# Mutations in a minibinder against an Fe-S hydro-lyase domain protein

The target was the bacterial Fe-S hydro-lyase tartrate dehydratase alpha-type catalytic domain-containing protein.

Target sequence: MRPNAVDSLSGRNSGNNLGVEYPTFHFEEWEENYLQVKLLLKGGGSENVGIQYKLPHSPLKAGRDLEGVRKVVLDAVYQAQGKGCAPSVLGIALGSDRGYGYVHAKEQLFRPLKDVNPAPELAELEDRLLRDCNELGIGPMGFGGQTTVFGVKIGAYHRLPACYFVSVAYNCWACRRAQMTVQDEKVEYS

Starting binder sequence: STDAELFAEAGRQARPIIARAQRFADRLGIAKPSFKAFFSFQIVDPDDDEIIWDVEMIIEFPPQ

Here is the predicted structure of the unmutated complex.
């Protein structure tokens, strides 16, 4: 009953985490030579507050540049707080396409919290957004609590010329991270 | 729940999903692919059935 795969047409729960074409797989190339399982547990509801913008974004005067990215990301955080998300880590993807942009944003959430983005412009923007998000505080007349963002993680991806998407995914409330390594048919957790 | 309990529950719920990913790769006939599979699902906290966790899982398969 409680693991949930809900049929969008009938509303019926499958009784487990399986359904027609569910869970949806997203496949990507990679070149490592080991089997590894990474998992991230987010507070329930984190997926609901994810958002995607396309630059330029006229309401915020956000052009197709990193300042435009900053503007829409700050708006995204502001809106997420209004929806009850206390963001702890932001995963952000620039470009790609509408579908995979959001997948890439979620992948950014797996980066080690204390890493440094190898692209200097993104490392600078990550640091700047971290400060900016924490200075936002409560958002729109919330409860007066302080918001503590621990990380901003940005990936940039090739795109079609007009498809400057900015996809934002969150860890809300809580975040638990783990890595499972499978070698020689043994599963080990860490 | 402790981290260990949460990860164990996520692993149990993921087992049939992982098997499906492997069968899909096998069916494609890709002799020595490496790839990532990304998928999402929910679990209920083992100690409190009113707490829901959104799980993101990446499986990174090496060439066989």
């Amino acid at each position: 009953m409680r693991p949930n795969a809900v049929d969008s047409l009938s509303g019926r729960n499958s009784g487990n985490n399986l359904g027609v074409e569910y869970p949806t797989f997203h496949f990507e190339e990679w070149e490592e030579n080991y089997l590894q399982v990474k998992l991230l547990l987010k507070g329930g509801g984190s997926e609901n507050v994810g958002i995607q913008y396309k630059l330029p974004h006229s309401p915020l005067k956000a052009g197709r540049d990193l300042e435009g990215v900053r503007k829409v990301v700050l708006d995204a955080v502001y809106q997420a707080q209004g929806k009850g998300c206390a963001p702890s880590v932001l995963g952000i993807a620039l470009g790609s396409d509408r579908g995979y942009g959001y997948v890439h944003a979620k992948e950014q959430l797996f980066r080690p919290l204390k890493d440094v983005n190898p692209a200097p412009e993104l490392a600078e923007l990550e640091d700047r957004l971290l400060r900016d998000c924490n200075e936002l505080g409560i958002g729109p007349m919330g409860f007066g609590g302080q918001t503590t963002v621990f990380g901003v993680k940005i990936g940039a991806y090739h795109r079609l010329p007009a498809c400057y998407f900015v996809s934002v995914a969150y860890n809300c409330w809580a975040c638990r991270r783990a890595q499972m390594t499978v070698q020689d048919e043994k599963v080990e957790y860490s | 729940s402790t981290d260990a309990e949460l990860f164990a529950e996520a692993g149990r719920q993921a087992r049939p999903i992982i098997a499906r990913a492997q069968r899909f790769a096998d069916r494609l006939g890709i002799a020595k692919p490496s790839f990532k599979a990304f998928f999402s699902f929910q679990i209920v906290d083992p100690d409190d059935d009113e707490i829901i966790w959104d799980v993101e899982m990446i499986i990174e398969f090496p060439p066989q």

All structures and binding effects described here were computed, and none were measured.

## Round 1: F41G+I43T

F41G+I43T underperformed the starting design in silico and was not kept. In the binder's first strand, F41 had rested against target N17, while I43 only grazed target L41. The variant could not be placed reliably on the target. Glycine removes the ring and favors strands poorly, and threonine is more polar than isoleucine, so either mutation may have been responsible.

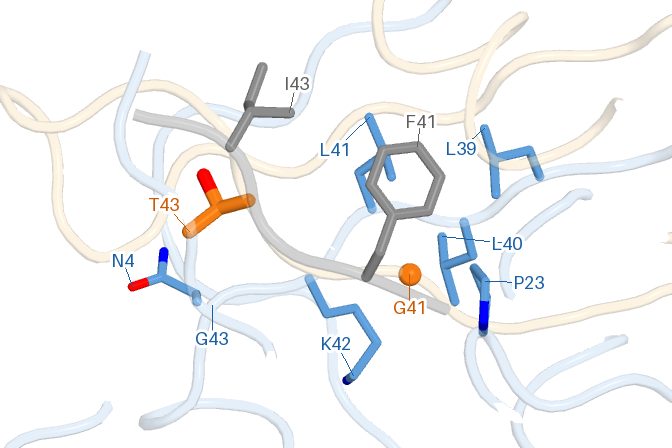
F41G+I43T, with old side chains in gray, new ones in orange, and target residues, including P23 and L39 to G43, in blue. In every panel, a dashed line is a polar contact in that particular model; some don't hold up in repeat predictions, and the text doesn't count them.

## Round 2: F38H

F38H was predicted to be neutral, and the starting design remained the parent. The first-strand phenylalanine had contacted target V103, K106, E107 and F110. Histidine retained only the K106 contact and the backbone hydrogen bond to target H26, suggesting that the wider packing was not essential.

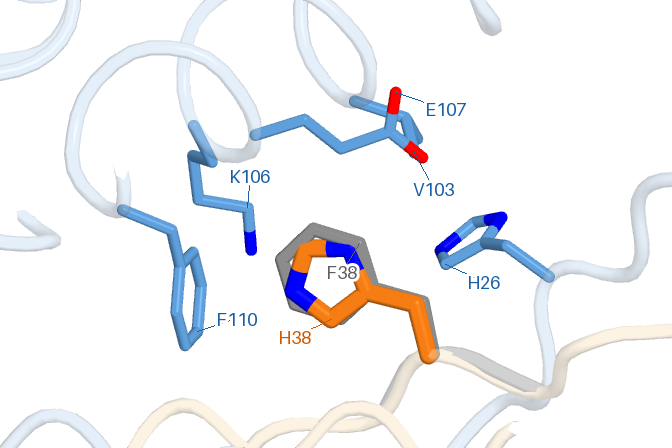
F38H beside target H26, V103, K106, E107 and F110.

## Round 3: D54H

D54H ranked about level with the parent and was set aside. In the binder's second strand, aspartate had hydrogen-bonded to the backbone of target G45, S46 and E47. Histidine lost these bonds but stayed paired with the backbone of target K42 and lay against target E47, which may have compensated.

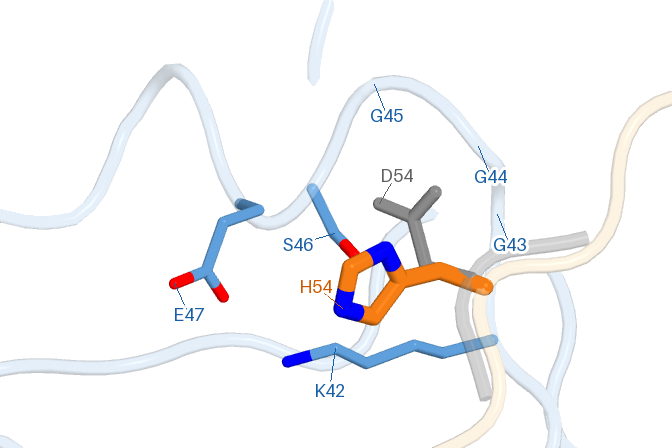
D54H and the target segment from K42 to E47.

## Round 4: P62F

The predicted effect of P62F was negligible, so proline stayed. Near the binder's C terminus, P62 had touched target N33, Y34 and L35. Phenylalanine also reached target W30 and E32, but the extra contact brought no evident gain.

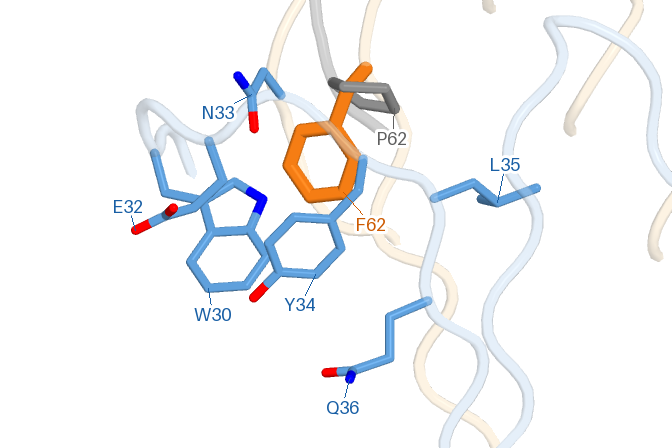
P62F among target W30 and E32 to Q36.

## Round 5: A37V

A37V was predicted to strengthen binding, and the variant became the parent. Alanine in the first strand had contacted only target F27, whereas valine met both F25 and F27. Valine suits strands and probably filled the space beside these rings better. Elsewhere, binder I30 gained contact with target F27, binder R20 moved a hydrogen bond from the backbone of target P23 to that of G19, and binder F41 lost contact with target N17.

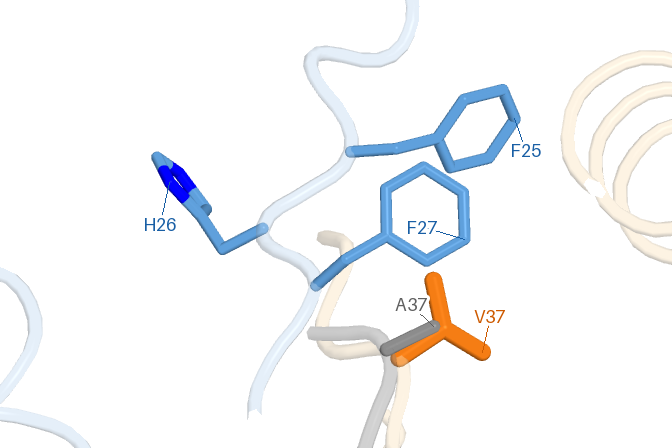
A37V next to target F25, H26 and F27.

## Round 6: S40V

S40V ranked far worse than the parent and was discarded. The first-strand serine had hydrogen-bonded to target K106, and with valine no dependable binding arrangement emerged. A branched, nonpolar side chain cannot make that bond and may also have crowded the charged lysine.

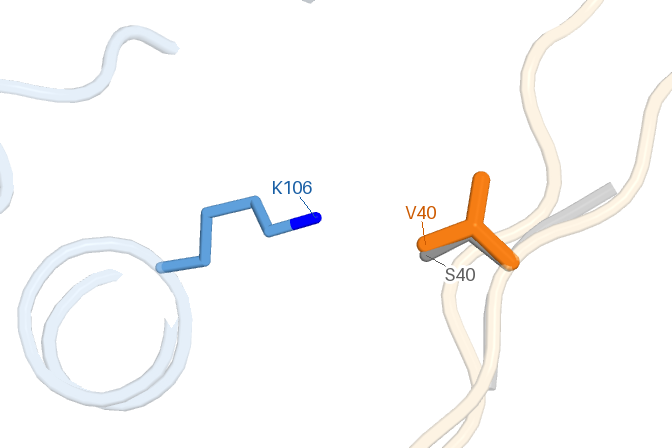
S40V with target K106.

## Round 7: A25W+K36L

A25W+K36L was predicted to weaken binding, and neither mutation was retained. In the binder helix, tryptophan pressed against target F27, which alanine had scarcely reached. In the first strand, leucine kept the backbone pairing with target E28 but lost the lysine's salt bridges to target E28 and E107. Among other shifts, binder L6 and I30 lost contact with target L41 and F27, respectively. The cost could have come from the lost charge, the added bulk or both.

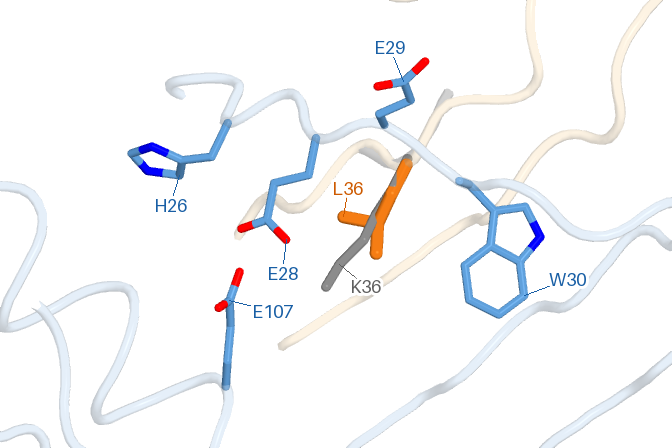
K36L near target H26, E28, W30 and E107.

## Round 8: F35Y

F35Y outperformed the parent in silico and was carried forward with A37V. Both the old and the new ring at this first-strand position lay against target F27, so the contacts did not explain the gain. Tyrosine may have preserved the aromatic packing while offering solvent a more polar edge.

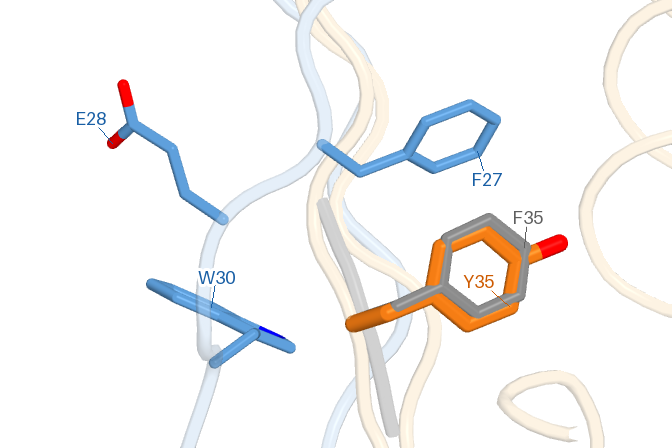
F35Y alongside target F27, E28 and W30.

## Round 9: V44Y+E60R

V44Y+E60R left the ranking essentially unchanged, and the parent stood. First-strand V44 had contacted target R2 and P3, whereas tyrosine only brushed the target's N terminus. In the second strand, E60R replaced a salt bridge to target K38 with a like-charge approach and added a hydrogen bond to target Q36. These effects may have been small or may have offset one another.

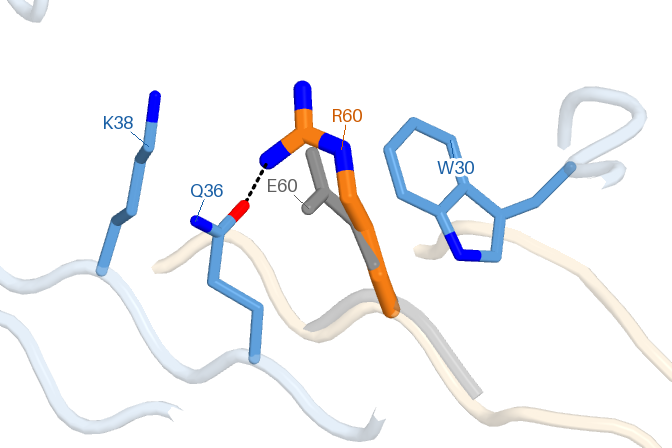
E60R with target W30, Q36 and K38.

## Round 10: D54N

The prediction for D54N was neutral, and it was not adopted. Asparagine exchanged the aspartate's bonds to the backbone of target G45, S46 and E47 for bonds to the backbone of target G43 and G44, plus one to S46. This target turn apparently accepted an uncharged partner just as well.

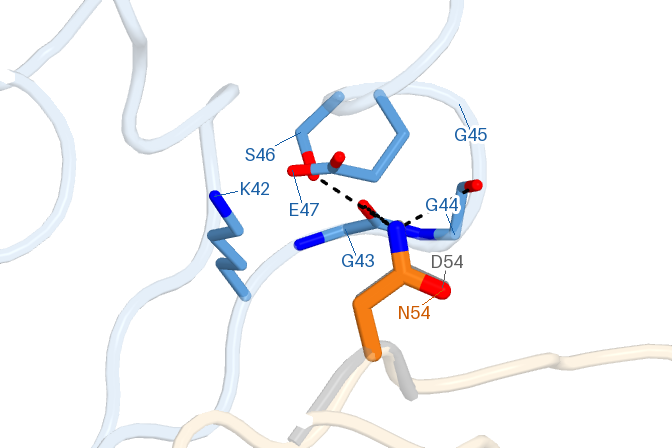
D54N beside target K42 to E47.

## Round 11: F24R+E60G

F24R+E60G had a large positive predicted effect, and both mutations joined the parent. In the binder helix, arginine preserved the phenylalanine's contacts with target F25 and F27 and added a salt bridge to target E21. Its long, charge-tipped side chain plausibly suited an aromatic patch bordered by an acid.

Glycine kept the backbone pairing with target Q36 but gave up the glutamate's packing against target W30 and Q36 and its salt bridge to target K38. Binder K36 gained contact with target W30 and lost its bridge to target E107. The new R24 salt bridge offered a likely explanation, but neither mutation was tested alone, so the gain belonged to the pair.

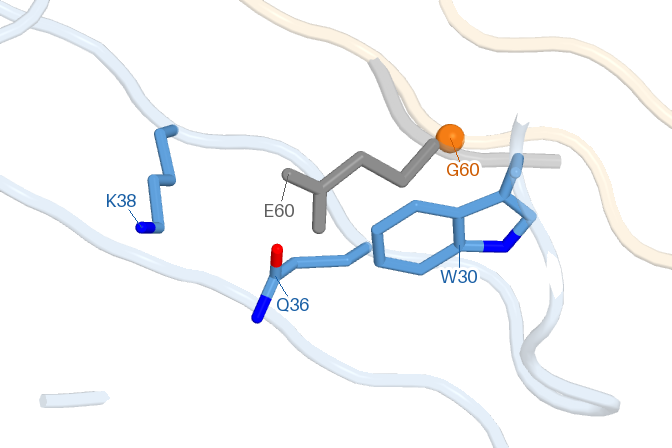
E60G facing target W30, Q36 and K38.

## Round 12: I43V

I43V performed much like the new parent in silico and was not kept. Both side chains made only glancing contact with target L41, so trimming this first-strand residue probably removed little from the interface.

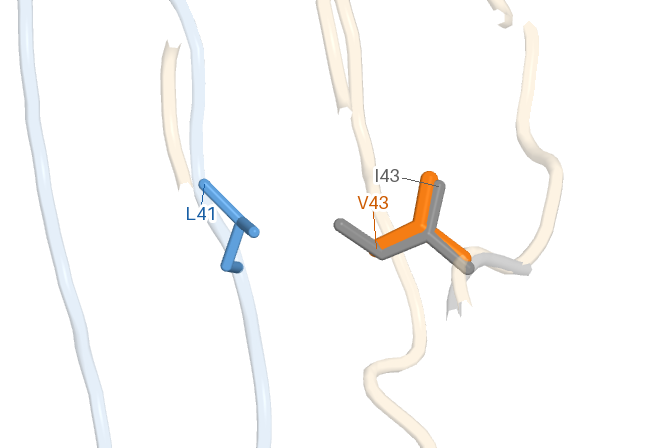
I43V near target L41.

## Round 13: D54N

D54N, now made in the parent carrying F24R+E60G, was again predicted to be neutral, and aspartate stayed. Asparagine bonded to the backbone of target G44 in place of G45, S46 and E47. Its backbone pairing with target K42 persisted and may have mattered more.

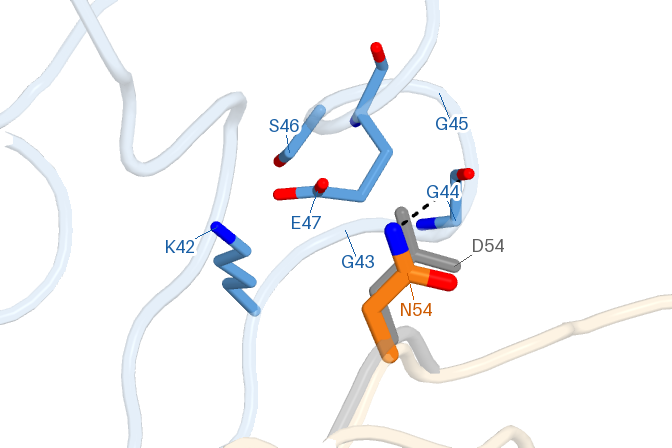
D54N with the target stretch from K42 to E47.

## Round 14: A21W

A21W was predicted to be strongly deleterious and was dropped. The helix alanine had sat against target F25, and tryptophan reached both F25 and F27. However, binder R20 lost contact with target F25, binder R24 lost its salt bridge to target E21, and binder I17 shifted from target N17 to L18. The large ring probably displaced its neighbors from a closely fitted surface.

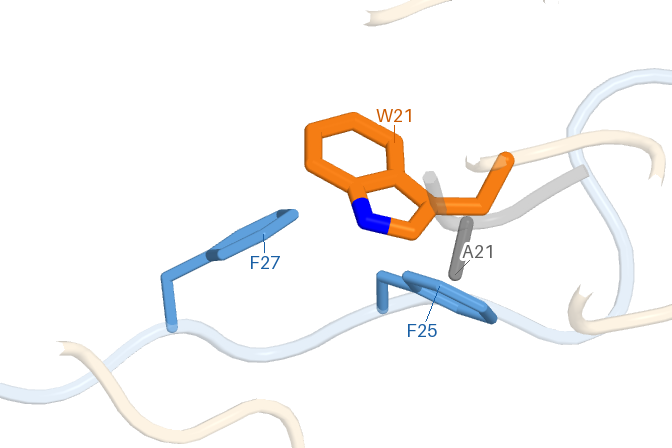
A21W against target F25 and F27.

## Round 15: D54S

D54S ranked about the same as the parent, which was retained. Serine kept the backbone pairing with target K42 and bonded to the backbone of target G44, as did binder Q42. As with histidine and asparagine, losing the aspartate's hydrogen-bond network carried no evident cost.

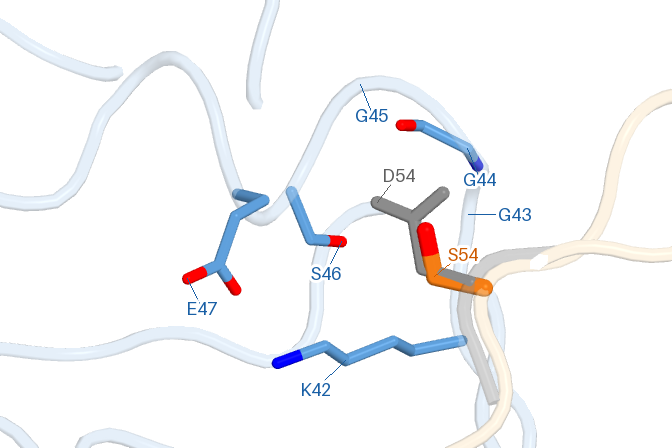
D54S next to target K42 to E47.

## A37V+F35Y+F24R+E60G

The best design carried these four mutations and ranked far better than the start in predicted binding.

Final binder sequence: STDAELFAEAGRQARPIIARAQRRADRLGIAKPSYKVFFSFQIVDPDDDEIIWDVEMIIGFPPQ

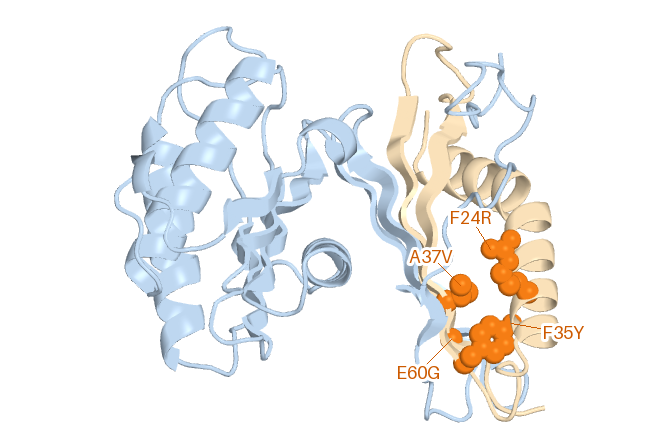
The final complex, with the target in pale blue, the binder in pale orange and the side chains that differ from the start as orange spheres.

## What the predictions favored

The favored binder paired its two strands with the target backbone, through binder K36 and F38 on one strand and the even positions from 52 to 60 on the other. Binder F7 and W53 covered target L41 and R176, and binder E56 formed salt bridges with target K42 and K106, although these three binder positions were never varied.

Every improved variant included a mutation facing target F25 or F27. Here the predictions favored a compact hydrophobic valine at binder position 37, tyrosine at 35 and a small residue at 21. Arginine at 24, within reach of target E21, was favored together with glycine at 60. Elsewhere, the predictions supported keeping a small hydrogen-bonding serine at binder position 40, opposite target K106.

The clearest substitutions to avoid were tryptophan at binder position 21 and valine at 40. F41G+I43T and A25W+K36L were disfavored as pairs, which argued tentatively for keeping the ring at 41 and the positive charge at 36. Binder position 54 tolerated every polar replacement tried, and F38H, I43V and P62F were also neutral. Touching more of the target did not by itself improve predicted binding.